Minibinder substitutions against a Tomitella pyridoxamine 5'-phosphate oxidase family protein

The target was a pyridoxamine 5'-phosphate oxidase family protein from Tomitella. The site was a patch of strands bordered by charged loops and a short stretch of helix.

Target sequence: MTPEGTAADTTPTTLERALPRYGSAYLLTVSDAARPHVVEVSASLAAGLLEVGGHGRRSASNARARPEVTVLCPAVVPGGHALIVDGRASVAEDRLFLTVTRAILHRSGEPEASDVTAPGDAGRCVADCVELAFAHE

Starting minibinder, 89 residues: NKKKEEEDEEKFKKFLKKELEAFKKHLEEIKKKAKNKKELNRLISNLFDDFFKIFKKFAKKNGFSKKEERKYFRKFMRKFIEIEEEVLQ

Here is the predicted structure of the unmutated complex.
Amino acid sequence: MTPEGTAADTTPTTLERALPRYGSAYLLTVSDAARPHVVEVSASLAAGLLEVGGHGRRSASNARARPEVTVLCPAVVPGGHALIVDGRASVAEDRLFLTVTRAILHRSGEPEASDVTAPGDAGRCVADCVELAFAHE
Amino acid sequence: NKKKEEEDEEKFKKFLKKELEAFKKHLEEIKKKAKNKKELNRLISNLFDDFFKIFKKFAKKNGFSKKEERKYFRKFMRKFIEIEEEVLQ
């Protein structure tokens, strides 16, 4: 089955263009015990500010104390790119906003593409990682 | 409808100017007071909660629709975050 993309589908270069392509999102936060917490959320972007909904009280509590958080949007199709958005959380009661600091498209490498044998590059992301542009305004 | 939106925008701009000044003052006090990053983050979080309540009262008092409240709250948050970044850099 071929990809469902329209003719001239291209990899997005901005977060604003990438985010609407995804059907689900997960908010990752870290507790005081350094335990990752993951919850499915909604995410919407306007004017460089990402609002996260449905996050729950534990995610909010974690983000208040440790505002460095991540939103993961899983690939829509097998072999497609996941969207990973890092940012700083700002929580006001039951509302959570993310000021984006990094946005990337990440694909699990195809076996040949991920077969890295160079000794000095073990810690680098040398597979399918595409940095996305984003605007704060 | 358009005249109401213009009146609401003017009310919001006046509200925002006042509250941004207050927020900045409190944030600078918190920066000086906090003993570590964890305490800083918690105090800032409490400050955001306080100003969120102030915004909700303002929106209710001025009869903002849910659409208006959402729009103006995003603008409110963006400006407060800008001030936070300015003060904490």

The binder's helix 2 began with largely polar contacts around target R64, A65 and E93, while helix 3 laid hydrophobic side chains over target S90, A92 and F97. All structures and changes in binding described here were computed, not measured. Each trial was made from, and compared with, the best design so far.

Trial 1 was E84A, at a helix 3 glutamate that only grazed target R88 and S90. The substitution was predicted to strongly disfavor complex formation and was dropped. The variant could not be placed on the target with confidence, a result that the glutamate's faint contacts did not explain.

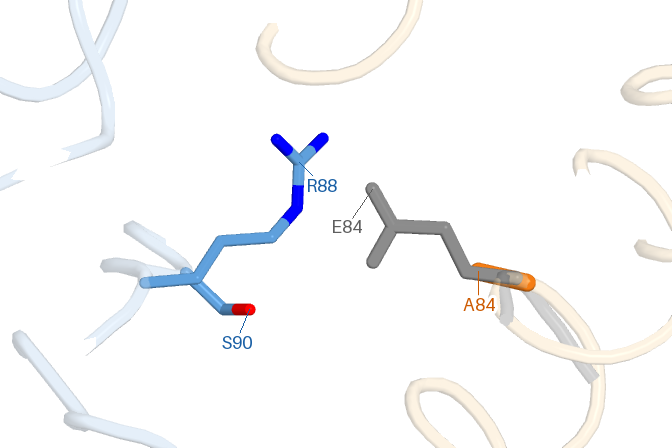
E84A laid onto the earlier design's pose, with the old side chain in gray, the new one in orange, and target R88 and S90 in blue. Here and below, any dashes link polar atoms that lie close in one sampled model; the discussion ignores those that don't recur across predictions.

Trial 2 was R42S+S45Y in helix 2. Binder R42 had brushed target R64, while S45 had packed against that arginine and hydrogen bonded to it. Predicted binding suffered greatly, and the pair was discarded. No reliable binding mode emerged. A tyrosine may have been too bulky for the serine's place, although its effect was not separated from that of R42S.

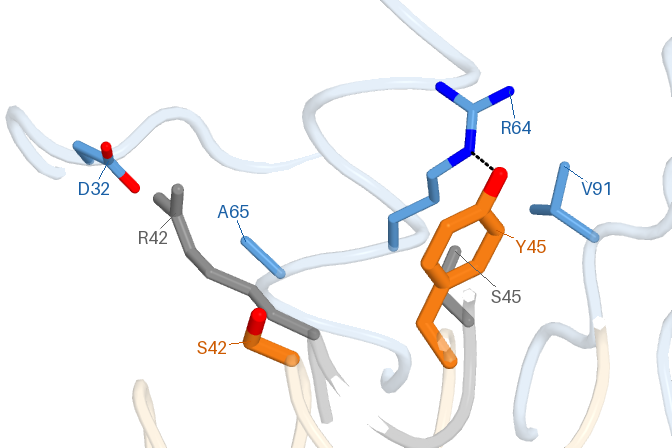
R42S+S45Y beside target D32, R64, A65 and V91.

Trial 3 was K53R+R70S. Binder K53 in helix 2 had rested on target E93, and R70 in helix 3 had only just reached target S44 and E51. Computed affinity improved, and both substitutions were carried forward. R53 kept the packing on target E93 and added a salt bridge, while S70 had no lasting contact. The new charge pair was a plausible cause, but neither substitution was tried alone.

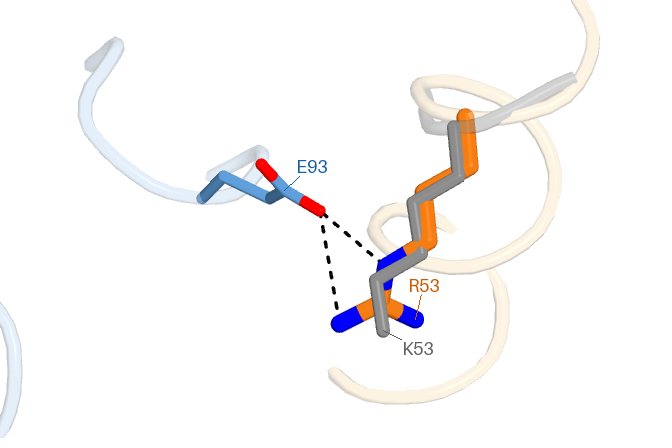
K53R beside target E93.

Trial 4 was N41K+I44Q in helix 2. Binder N41 had hydrogen bonded to the backbone of target A65 and packed against A65 and P67, and I44 had lightly touched target R88. The prediction classed this mutant as strongly affinity-reducing, and it was set aside. Its position on the target was uncertain. Lysine may have fitted poorly where the short amide met the backbone, or a polar residue at 44 may have disturbed the binder's own packing.

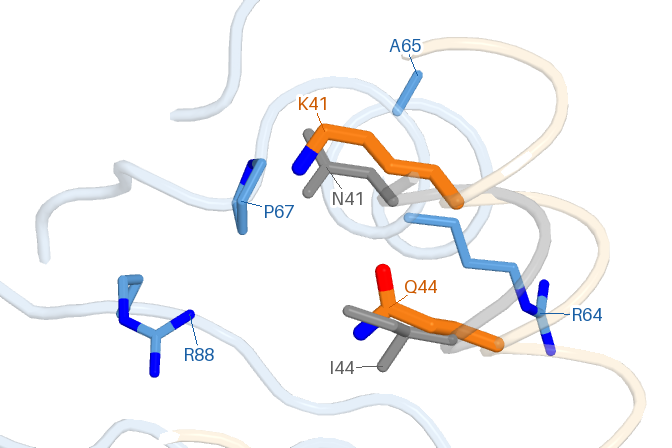
N41K+I44Q with target R64, A65, P67 and R88.

Trial 5 was S45Q, which changed only the serine that hydrogen bonded to target R64. If tested, it would be expected to fall far behind the best design so far, so the serine stayed. No convincing complex was found. Since glutamine can also form hydrogen bonds, its greater length was the likelier problem, suggesting little room between helix 2 and the target here.

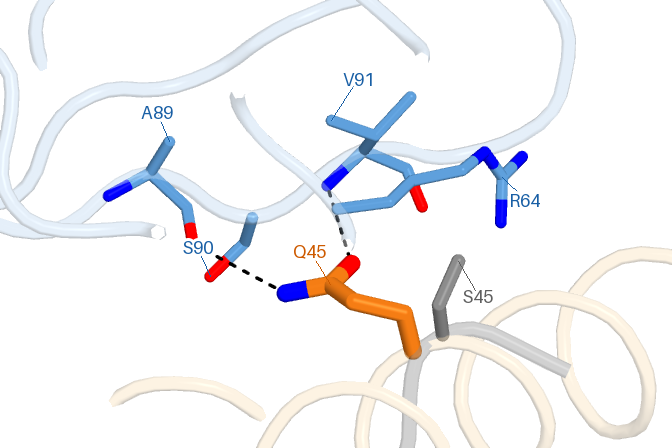
S45Q among target R64, A89, S90 and V91.

Trial 6 was F73W, at a helix 3 phenylalanine that lay against target R95 and F97. In the model it disfavored complex formation, and it was not kept. The tryptophan packed against target F97 but no longer R95. Binder M77 also lost its contact with target A92, while binder F48 gained one. The larger ring probably upset the fit of the neighboring hydrophobic side chains.

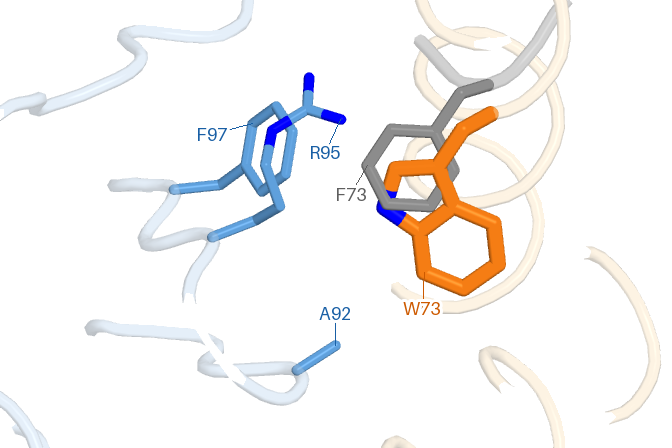
F73W with target A92, R95 and F97.

Trial 7 was S45G+R78Q. Binder S45 had engaged target R64, and R78 in helix 3 had hydrogen bonded to the backbones of target A47 and H136 and leaned on E137. Modelled binding suffered, and neither substitution was retained. G45 made only glancing contact with target R64 and V91, as did Q78 with A47 and L49, and the salt bridge from binder K38 to target D32 disappeared. Lost hydrogen bonds at either position could have contributed, as could glycine's tendency to loosen a helix.

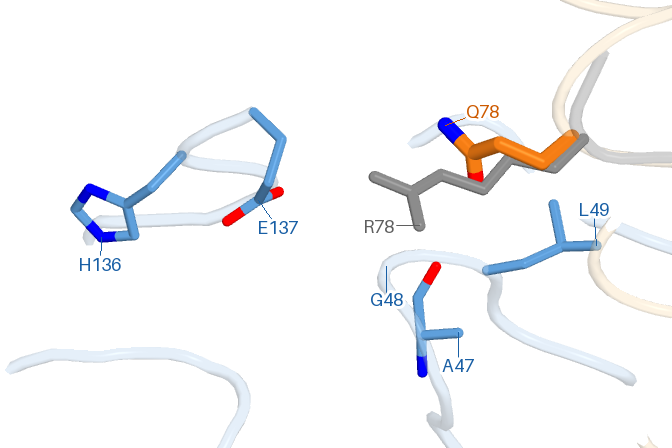
R78Q with target A47, G48, L49, H136 and E137.

Trial 8 was R74A in helix 3. This arginine had formed a salt bridge with target E51, hydrogen bonded to target S44 and the L49 backbone, and packed against A46. Predicted affinity was roughly maintained, and the best design so far stayed as it was. Alanine kept only the A46 contact. Elsewhere, binder I81 gained packing on target L49, and binder K37 lost its salt bridge to target E68. The arginine's polar contacts seemed to bring little net benefit, perhaps because a long, charged side chain is costly to immobilize and strip of water.

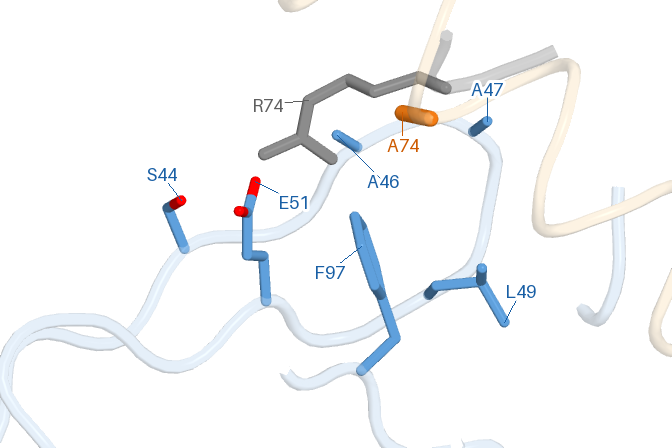
R74A with target S44, A46, A47, L49, E51 and F97.

Trial 9 was F48R, at a helix 2 phenylalanine that skimmed target S90, V91 and A92. The mutant was classed as affinity-enhancing in the prediction and became the best design so far. R48 packed against target S90 and hydrogen bonded to the V91 backbone. Binder F73 gained packing on target A92, and I81 on target L49, while binder D49 and R53 lost theirs on target E93, and F52 on target R95. Arginine probably helped by reaching a strand's backbone with a hydrogen bond donor, which the phenyl ring lacked.

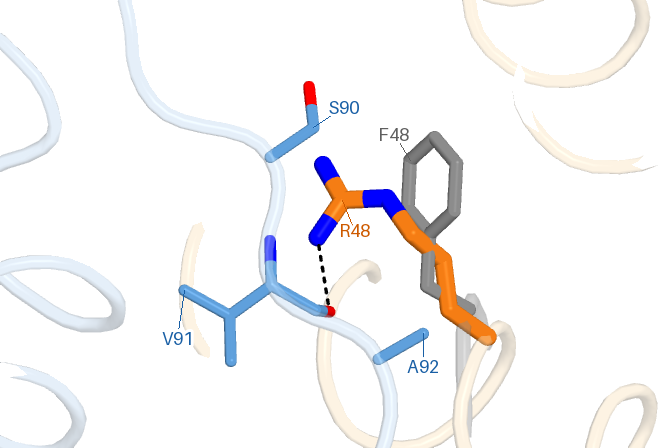
F48R beside target S90, V91 and A92.

Trial 10 was K38R+N41R in helix 2. Binder K38 had a salt bridge to target D32, while N41 hydrogen bonded to target R88 and the A65 backbone and rested on P67. In a test, the pair would be expected to trail the best design so far by a wide margin, and it was dropped. R38 kept the salt bridge but lay near the positive target R66. R41 retained only the backbone bond, and binder F73 came away from target A92. Two bulky cations probably suited this arginine-rich part of the target poorly, though their shares in the loss were unknown.

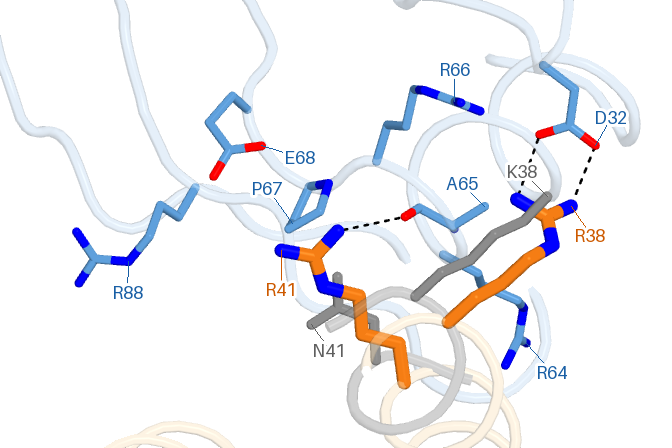
K38R+N41R with target D32, R64, A65, R66, P67, E68 and R88.

Trial 11 was R74A again, now in the design carrying R48. Here binder R74 had a salt bridge to target E51 and packed against F97, but also sat near the like charge of target R95. The substitution was predicted to favor complex formation and was carried forward. A74 packed against target A46 and F97, and binder M77 gained contact with target L49. Relief of charge repulsion could explain the difference from trial 8, where the arginine had shown no such approach to R95.

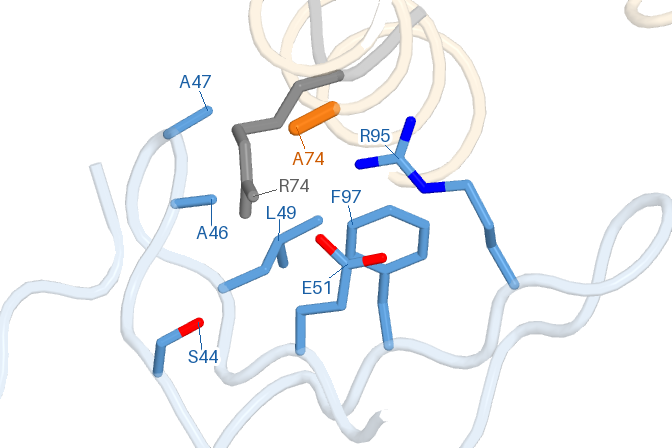
R74A with target S44, A46, A47, L49, E51, R95 and F97.

Trial 12 was S45R+K56E in helix 2. Binder S45 had hydrogen bonded to target R64, and K56 had no persistent partner on the target. Computed binding suffered severely, and the pair was rejected. The variant found no dependable placement. Arginine at 45 may have crowded and repelled target R64, and glutamate at 56 may have been unwelcome near the acidic target E93 and D94.

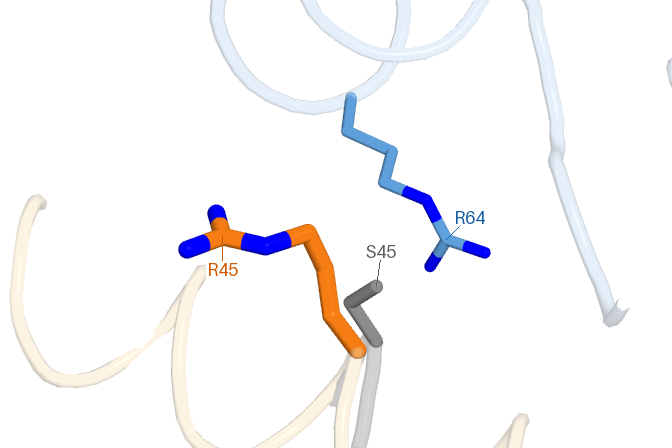
S45R laid onto the earlier design's pose, beside target R64.

Trial 13 was S70D in helix 3. By this stage the serine was hydrogen bonding to target R95, through both backbone and side chain. Modelled affinity held about level, and the serine was kept. D70 formed a salt bridge with the same arginine, apparently trading one polar interaction for another of similar worth.

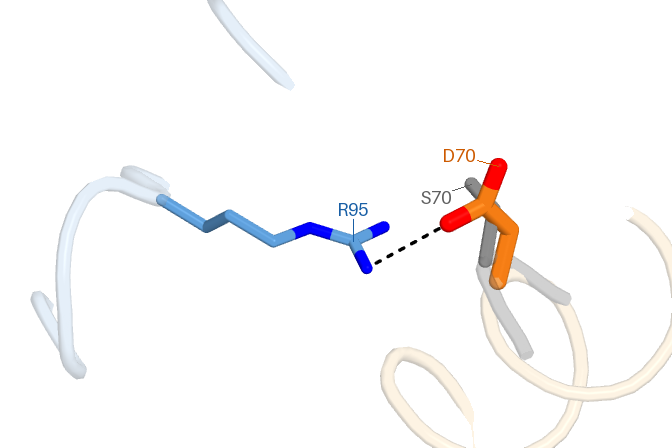
S70D beside target R95.

Trial 14 was R78H+I81V in helix 3. Binder R78 had hydrogen bonded to the backbones of target A47, H136 and E137 and packed against A47, L49 and E137, while I81 lay on target L49 and S90. The mutant's predicted class was strongly affinity-reducing, and it was discarded. H78 kept the bonds to target A47 and H136 but lost the one to E137, and V81 touched target T99 instead of L49 and S90. The shorter side chains probably filled this region less well, although either could have caused most of the loss.

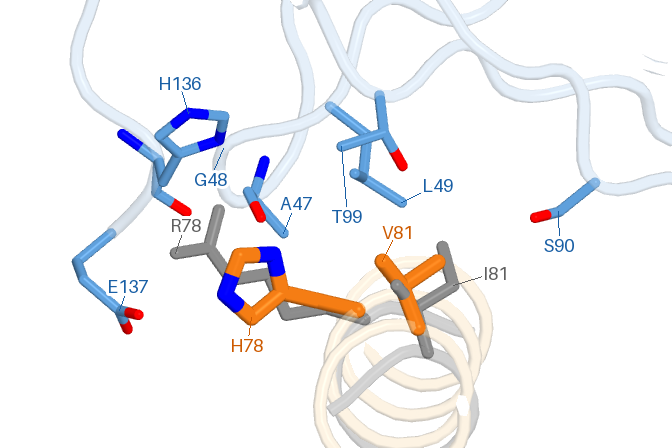
R78H+I81V with target A47, G48, L49, S90, T99, H136 and E137.

Trial 15 was K56R+F58L, at two helix 2 positions with no sustained target contact. If tested, the pair would be expected to come out ahead of the best design so far, and it was adopted. R56 packed against target E93 and formed salt bridges with E93 and D94, and binder N41 regained packing on target A65. L58 stayed out of the interface. Pairing with the acidic loop was the most evident explanation, but an effect of F58L within the binder could not be excluded.

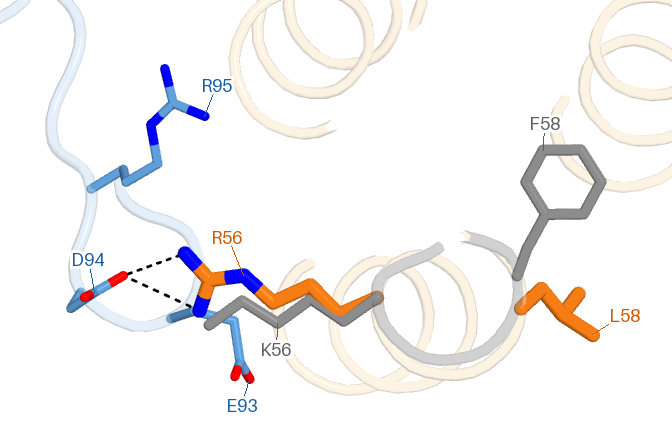
K56R+F58L with target E93, D94 and R95.

Trial 16 was L40A, at a helix 2 leucine that did not steadily touch the target. It was predicted to disfavor complex formation, and the leucine stayed. A40 made no stable contact either. Binder F52 gained packing on target E93, R53 gained a backbone hydrogen bond to it, and D49 no longer lay near its charge. These shifts did not explain the loss; the leucine may have supported the binder's fold.

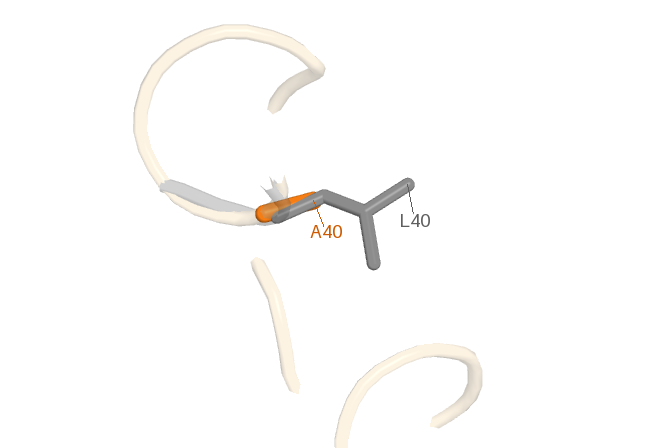
L40A, with no target residue close enough to be drawn.

The overall best design came from trial 15 and carried F48R+K53R+K56R+F58L+R70S+R74A. It was predicted to bind far better than the starting design, with a confidently modelled interface.

Final sequence: NKKKEEEDEEKFKKFLKKELEAFKKHLEEIKKKAKNKKELNRLISNLRDDFFRIFRKLAKKNGFSKKEESKYFAKFMRKFIEIEEEVLQ

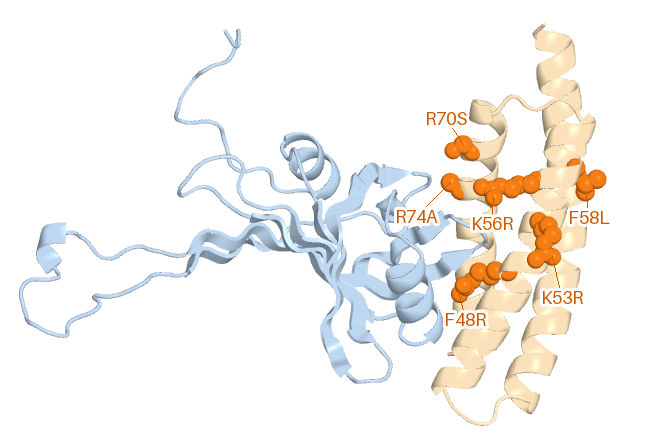
The whole final complex, with the target in pale blue, the binder in pale orange and the side chains that differ from the start as orange spheres.

Overall, the predictions favored a hydrophobic center, with binder F52, F73, M77 and I81 covering target L49, A92 and F97, and a small alanine at 74 once R48 was present. Around it they favored side chains that hydrogen bonded to the target's backbone: asparagine at 41 and arginines at 48 and 78. Binder K38 and R42 paired with target D32, and binder D49 with target R64. Arginines at 53 and 56, near the acidic loop, each arrived in a favorable pair of substitutions, though only R56 held salt bridges there in the end. Position 70 accepted serine or aspartate.

The predictions favored keeping serine at 45, since every variant that replaced it fared worse, especially those with larger side chains. They also argued against tryptophan at 73, the pairs that put a long cation at 41, shortening 78 and 81 together, and cutting L40 or E84 down to alanine, however little those two touched the target.